# A minibinder on a MarR family regulator, substitution by substitution

We start with a 67-residue minibinder that lays its second helix across the helices, strands and loops of its target, a DNA-binding MarR family transcriptional regulator from Pseudomonadota. Every structure and outcome here is a model's prediction, untested by experiment.

The target: MEQAKLLSDTVLAIFRANGRLIAWGDHFAAAQALTSARWQMLGALALAGEPLTAPQIADSMGVSRQGAQKQLNLLFADGLLTRTPNPAHQRSPLYWLSAAGQQCFNEVDSRWRQHALKVAASFAPGELESVQRLLDKLASLHPPEDAKGENDAR

The starting binder: QNYTVNSPEFKEFFSRVKEAKGDEKTTLTEQQIEDLAFQIFMKYVRDGLSLKDAEEKVLEIIREFPA

Folding the sequences together gives this model.
């Protein structure tokens, strides 16, 4: 009973933190002509170590496939990423950053890493790791409704 | 690190990537392959790999990536 209330309060806090970080990131990334959403997508590609399909990117970002595809189309039109047909799925392109997209990400990421170094000092040892484990568990207990889409993503 | 896709060291490395791929058939343009190589390189440099180790990762992934 008390634990269920704490879980509910924790979920609400996650939603509030997400909203604040998105708004903050919109302001932060504006110097590179990015929003938080565009920045997050460039990061999903830049840090993956391999080209990704739209379902894989959506999974990585925790957003719908339709939402991810819409943003991918905008970034492609702006010349920040490129794509090729996926050999296993003719209609599911693989995406990666163009040189311009990679440069844009590098610039905002450099500024972010300087900021993160300063902010990280405000957390106790082990605190961020604990939160990551909690968030991963919370996500795993609430899988998306379209489980077959996840299979296509991997 | 302040590498760009136009850095002389990266361009020299990419010329070796092209030689290693040789005449392998692909639907990707040279620009698309260069962009992929640069993204992978920057990812591993960001992760703390030496320039040499990051180059090895690029070669592994590029050789396995069918067009």
């Amino acid at each position: 009973m008390e634990q269920a209330k704490l879980l509910s309060d924790t979920v609400l806090a996650i939603f509030r933190a997400n909203g604040r970080l998105i708004a903050w990131g919109d302001h932060f990334a504006a110097a590179q002509a990015l929003t938080s959403a565009r920045w997050q997508m460039l990061g999903a590609l830049a840090l993956a170590g391999e080209p990704l399909t739209a379902p894989q990117i959506a999974d990585s970002m925790g957003v719908s496939r339709q939402g991810a595809q819409k943003q991918l189309n905008l970034l492609f039109a702006d010349g920040l990423l490129t794509r090729t047909p996926n050999p296993a799925h003719q209609r599911s392109p693989l995406y990666w950053l163009s040189a311009a997209g990679q440069q844009c990400f590098n610039e905002v990421d450099s500024r972010w890493r300087q900021h993160a170094l300063k902010v990280a000092a405000s957390f106790a040892p082990g605190e961020l790791e604990s939160v990551q484990r909690l968030l991963d568990k919370l996500a795993s207990l609430h899988p998306p409704e379209d489980a077959k889409g996840e299979n296509d993503a991997r | 690190q302040n590498y760009t896709v136009n850095s002389p060291e990266f361009k020299e490395f990419f010329s070796r990537v092209k030689e290693a791929k040789g005449d392998e058939k692909t639907t990707l343009t040279e620009q698309q392959i260069e962009d992929l190589a640069f993204q992978i390189f920057m990812k591993y440099v960001r992760d703390g790999l030496s320039l040499k180790d990051a180059e090895e990762k690029v070669l592994e992934i590029i050789r396995e990536f069918p067009a």

Let's walk along that helix. The binder's Gln32, Asp35 and Gln39 hydrogen-bond to the target's backbone, while Leu36 rests on the target's Pro51 and Trp96. Further along, Phe38 and Met42 meet the target's Gln102, and Arg46 forms a salt bridge with its Asp109. From the binder's loops, Leu28 and Phe65 also reach Trp96.

We'll call the best design so far the parent. Substitutions are always in the binder.

## Asp35Ser and Lys43Ser

Together, Asp35Ser and Lys43Ser are far inferior by the score. In the parent, Asp35 hydrogen-bonds to the backbone of the target's Ala99, and Lys43 lies against its Leu47 and Gly49. Serine may be too short for either job, but the model cannot place this design reliably.

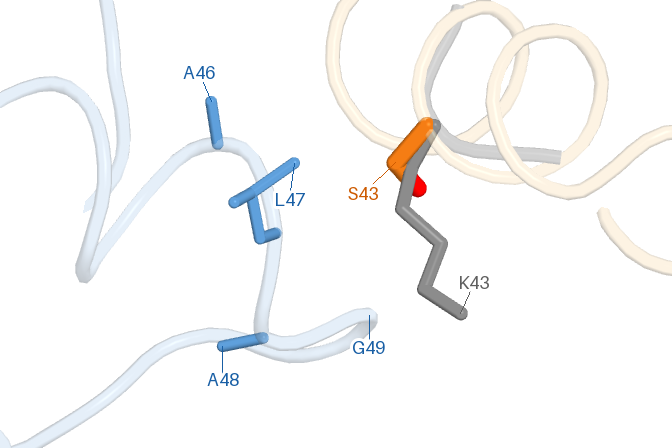
Lys43Ser on the parent's pose, with the old side chain gray, the new one orange and the target's Ala46 through Gly49 blue. Here and below, any dashes link polar atoms that lie close in one sampled model; the text follows the consensus of the predictions, so the two can differ.

## Glu34His

Glu34His is inferior by the score. Neither side chain keeps a contact with the target. Elsewhere, the binder's Val5 leaves the target's Ala99, though nothing at position 34 explains why.

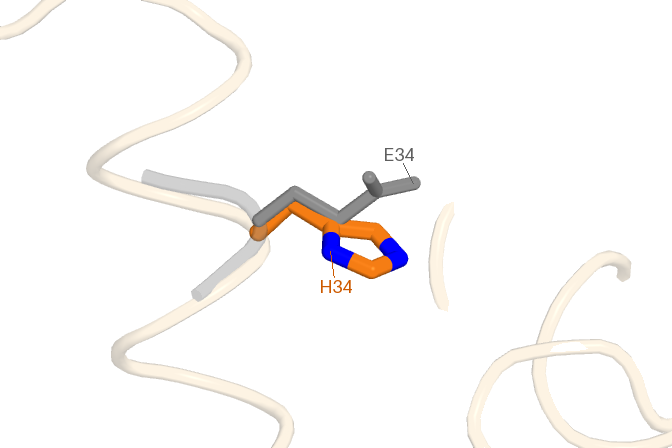
Glu34His, with no target residue near enough to draw.

## Leu28Lys and Phe38Tyr

With Leu28Lys and Phe38Tyr, the design is far inferior by the score, and its placement is uncertain. Leu28 normally covers the target's Thr84 and Trp96, and Phe38 its Gln102. A new charge or a new hydroxyl could disturb that packing; we cannot separate the two.

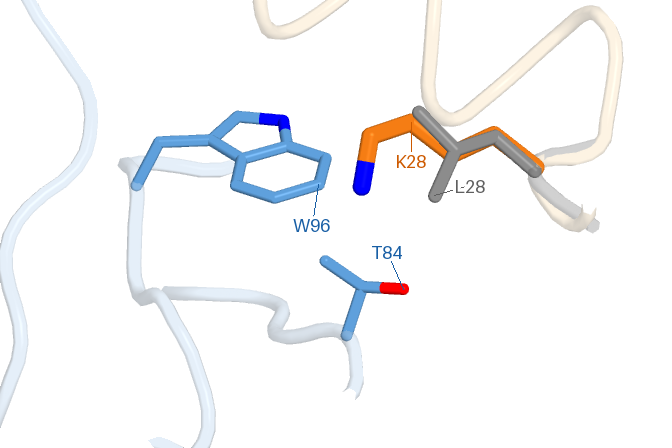
Leu28Lys on the parent's pose, beside the target's Thr84 and Trp96.

## Gln32Lys

Gln32Lys proves far inferior by the score, leaving no dependable pose. Consider what the glutamine does: it hydrogen-bonds to the target's Thr82 and the backbone of Arg83, and rests on Trp96, to which its own backbone also bonds. An amide both donates and accepts hydrogen bonds, whereas lysine's charged tip only donates, which probably suits this strand poorly.

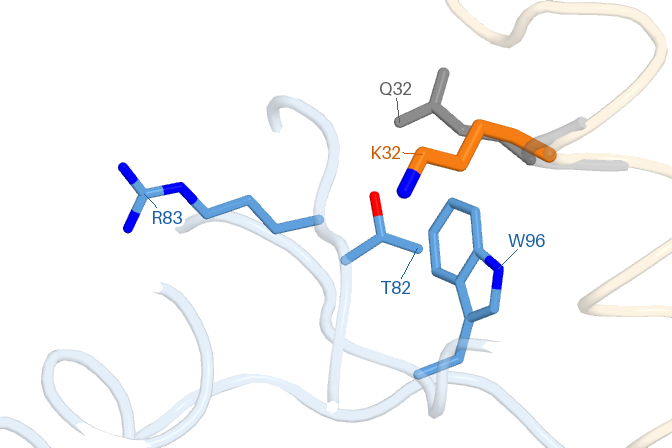
Gln32Lys on the parent's pose, with the target's Thr82, Arg83 and Trp96.

## Lys43His and Arg46Asn

Pairing Lys43His with Arg46Asn gives a design far inferior by the score. Both original side chains reach the target's Leu47, and Arg46 pairs with its Asp109 despite the like charge of its Arg113 nearby. Shorter, largely neutral replacements may forfeit these contacts, but we have no trustworthy pose to check.

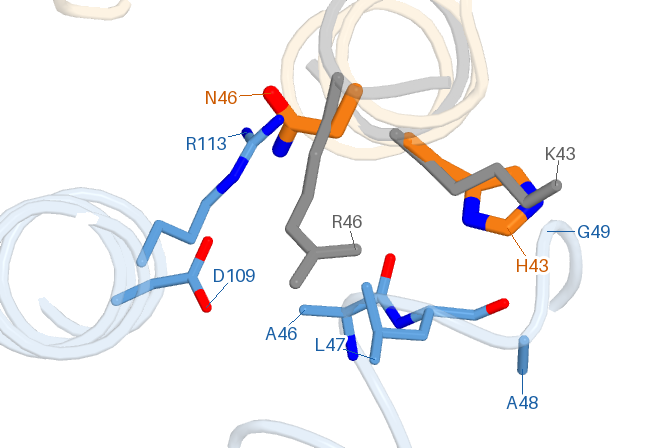
Lys43His and Arg46Asn on the parent's pose, near the target's Leu47, Asp109 and Arg113.

## Gln39Trp

By the score, Gln39Trp is far inferior. Glutamine bonds to the target's backbone at both Leu45 and Leu97; tryptophan keeps only the first bond. Its ring spreads onto the target's Pro51 and Trp96, while the binder's Leu36 loses Pro51 and Gln32 loses its packing against Trp96. The bulk seems to displace useful neighbours.

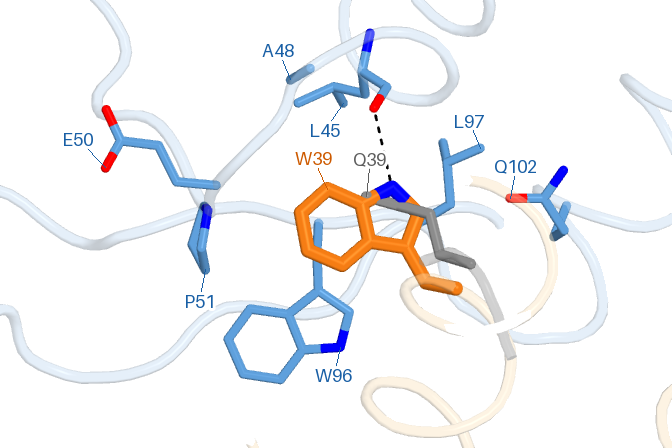
Gln39Trp among the target's Leu45, Pro51, Trp96 and Leu97.

## Asn2Ile and Ile62Val

Asn2Ile with Ile62Val is superior by the score, and this design becomes the parent. Neither position steadily touches the target, before or after. Elsewhere, the binder's Thr27, Lys43 and Arg46 gain packing against the target's Pro85, Ala48 and Asp109 respectively, while Phe65 loses its contacts. The binder may be settling differently, but we cannot credit either substitution alone.

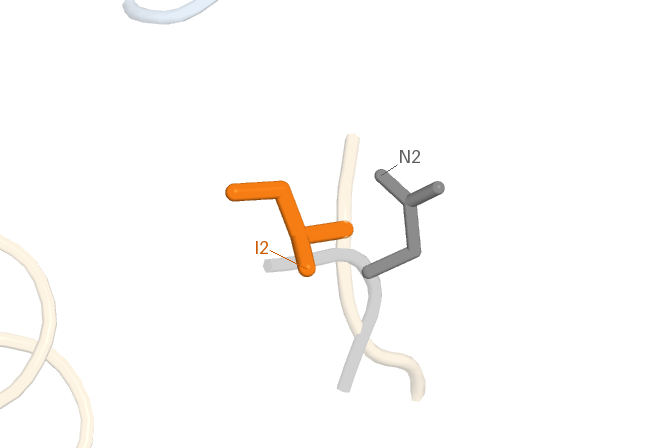
Asn2Ile, with no target residue within drawing range.

## Gln32Lys and Glu64Gln

Adding Gln32Lys and Glu64Gln makes the design far inferior by the score, with no convincing placement. Glu64 has no stable target contact in the parent. Since Gln32Lys alone is so costly in the starting design, losing that amide is probably explanation enough.

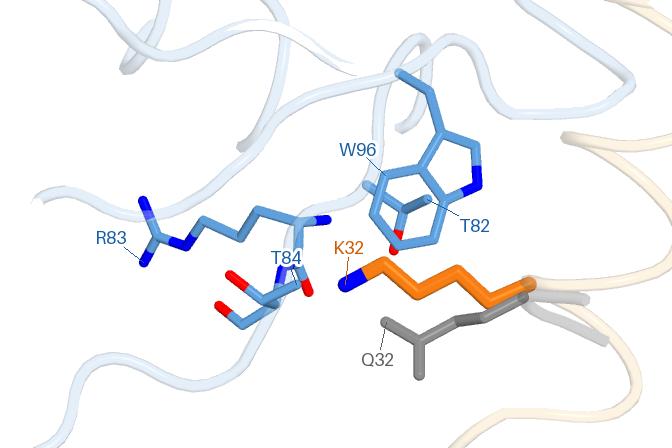
Gln32Lys overlaid on the parent, by the target's Thr82, Arg83, Thr84 and Trp96.

## Leu28Phe and Leu36Phe

The combination of Leu28Phe and Leu36Phe is far inferior by the score. Both leucines sit against the target's Trp96. Phenylalanine is also hydrophobic, but larger and flat, so shape may be the trouble at either position. The model offers no reliable arrangement to inspect.

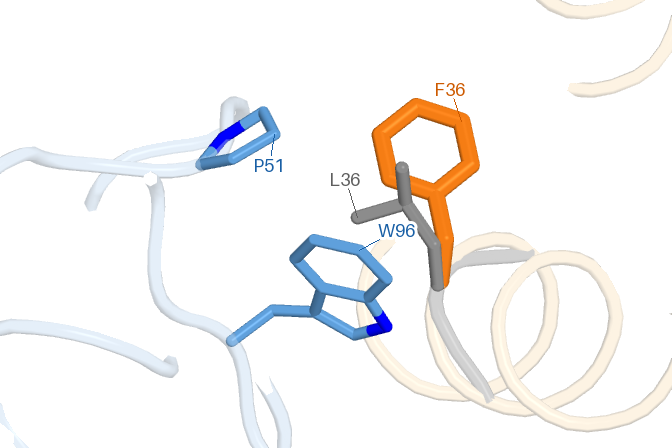
Leu36Phe on the parent's pose, facing the target's Pro51 and Trp96.

## Leu36Gln

Leu36Gln comes out far inferior by the score, and the binder has no clear seat. Leucine covers the rings of the target's Pro51 and Trp96. A polar amide would give up water there for little return, suggesting that this patch needs a nonpolar partner.

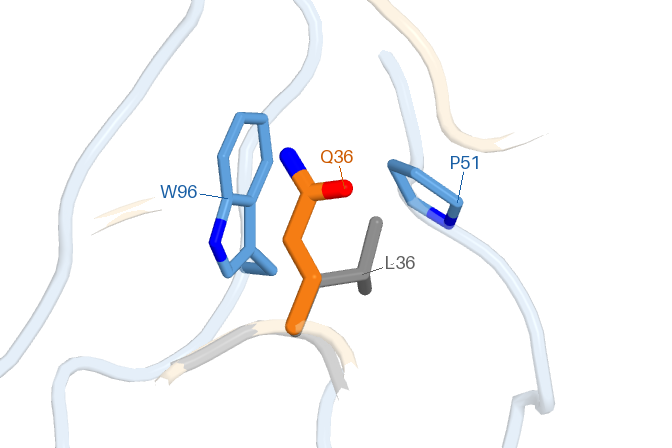
Leu36Gln overlaid on the parent, beside the target's Pro51 and Trp96.

## Ser15Ala and Gln32Lys

Ser15Ala plus Gln32Lys is far inferior by the score, and the pose is unresolved. Ser15, in the binder's first helix, makes no lasting target contact. Alanine generally favors helices, but any such benefit evidently cannot offset lysine at position 32.

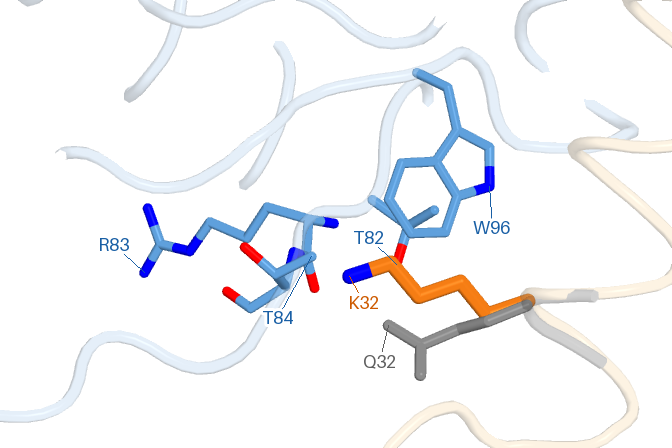
Gln32Lys on the parent's pose, next to the target's Thr82, Arg83 and Trp96.

## Leu49Lys

Leu49Lys is superior by the score, so we carry it forward alongside Asn2Ile and Ile62Val. Neither residue at this loop position holds onto the target. The binder's Phe38 gains the target's Ala99, and Ile61 gains its Glu50 and Pro51, while the binder's Thr27, Arg46 and Pro66 each lose a packing contact. Lysine may suit a loop facing water better, though the contacts give no direct explanation.

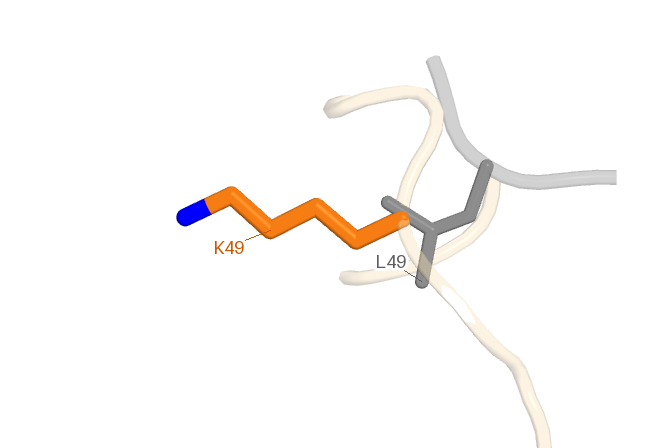
Leu49Lys, with no target residue close enough to show.

## Thr4His

Against this parent, Thr4His is inferior by the score. Both residues merely graze the target's Gln103, but look next door: the binder's Ile2 leaves the target's Ser110, and Tyr3 loses its backbone hydrogen bond to the target's Asn106. Phe38 also loses Ala99. Packing gained elsewhere apparently does not compensate.

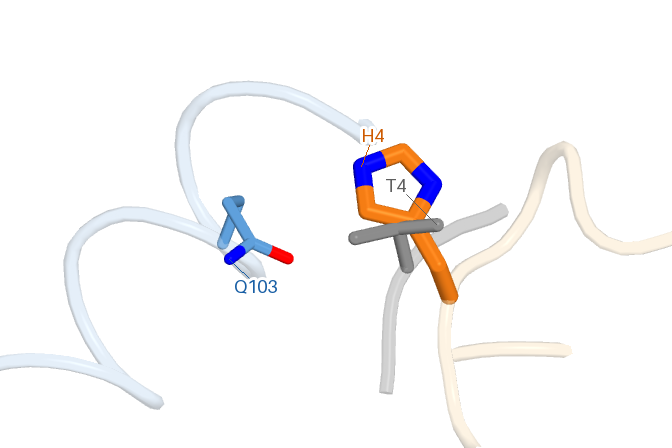
Thr4His beside the target's Gln103.

## Gln32Trp and Lys57Thr

For Gln32Trp with Lys57Thr, the result is far inferior by the score and cannot be positioned confidently. Lys57 only brushes the target's Gly49 and Glu50. Suspicion falls on trading Gln32's amide for a bulky ring, although this pair does not isolate it.

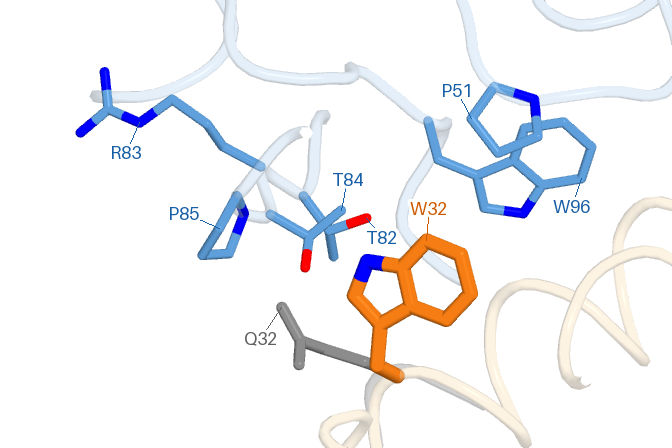
Gln32Trp with the target's Thr82, Arg83, Pro85 and Trp96.

## Leu28Lys and Asp35Gly

Leu28Lys and Asp35Gly leave the design far inferior by the score, without a settled pose. Lysine puts a charge where leucine meets the target's Trp96. Glycine removes the side chain that engages the target's Ser98 and Ala99, and may loosen the helix. Either could be responsible.

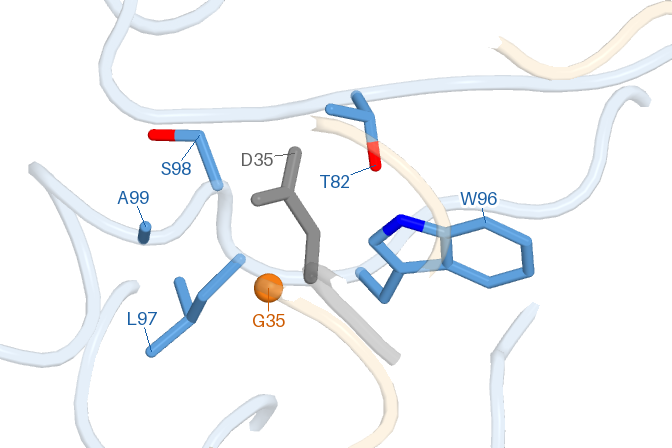
Asp35Gly near the target's Trp96, Leu97, Ser98 and Ala99.

## Thr4Gln

By the score, Thr4Gln is inferior. The faint touch on the target's Gln103 disappears, and the binder's Ile2, Tyr3 and Phe38 lose the same contacts as with histidine. Perhaps the compact, branched threonine helps shape this loop so its neighbours can reach the target.

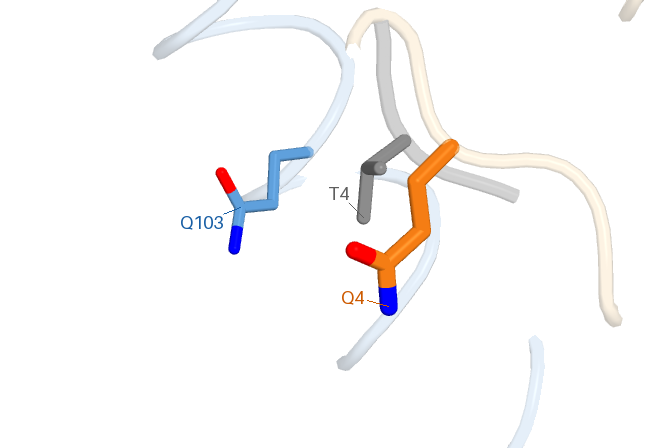
Thr4Gln with the target's Gln103.

## Gln32Tyr

Gln32Tyr yields a design far inferior by the score. Tyrosine leans on the target's Thr82 but keeps none of glutamine's hydrogen bonds. The binder's Asp35 now bonds to Thr82, while Leu28 leaves Trp96 and Tyr3 releases the target's Asn106. Without the amide, the interface appears to shift.

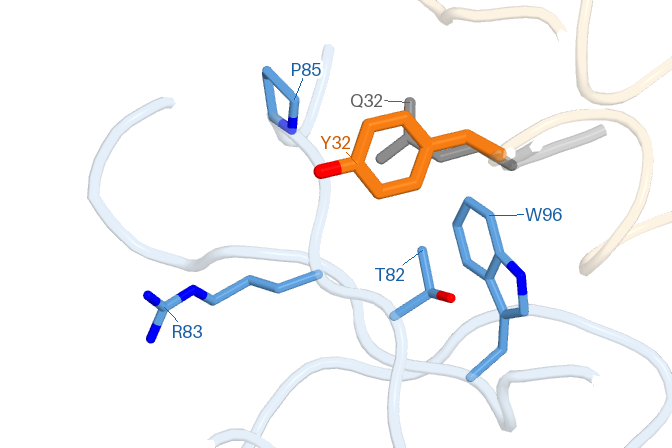
Gln32Tyr among the target's Thr82, Arg83, Pro85 and Trp96.

## Asn2Ile, Leu49Lys and Ile62Val together

The best design carries Asn2Ile, Leu49Lys and Ile62Val. It is far superior to the start by the score, and its interface is predicted with confidence.

Its sequence: QIYTVNSPEFKEFFSRVKEAKGDEKTTLTEQQIEDLAFQIFMKYVRDGKSLKDAEEKVLEIVREFPA

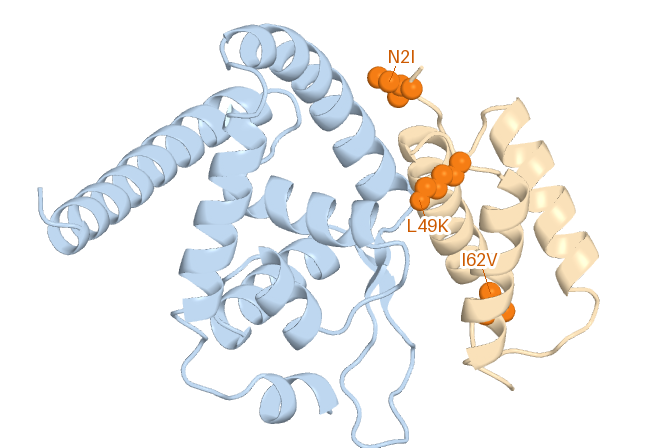
The final complex, target pale blue and binder pale orange, with side chains that differ from the start as orange spheres.

So what does this target want? The predictions favor a helix with glutamines at 32 and 39 to hydrogen-bond to the target's backbone, and a nonpolar leucine at 36 against its Pro51 and Trp96. Single substitutions support all three. They also favor keeping hydrophobic Leu28 and Phe38, hydrogen-bonding Asp35, and long, positive Lys43 and Arg46, though that evidence comes only from paired changes.

The predicted gains come from outside this helix: lysine at 49, and isoleucine at 2 paired with valine at 62. Threonine remains preferred at 4, beside the contacts that Ile2 and Tyr3 make in the final design. For predicted binding, avoid lysine or aromatic rings at 32, tryptophan at 39, and a polar side chain at 36.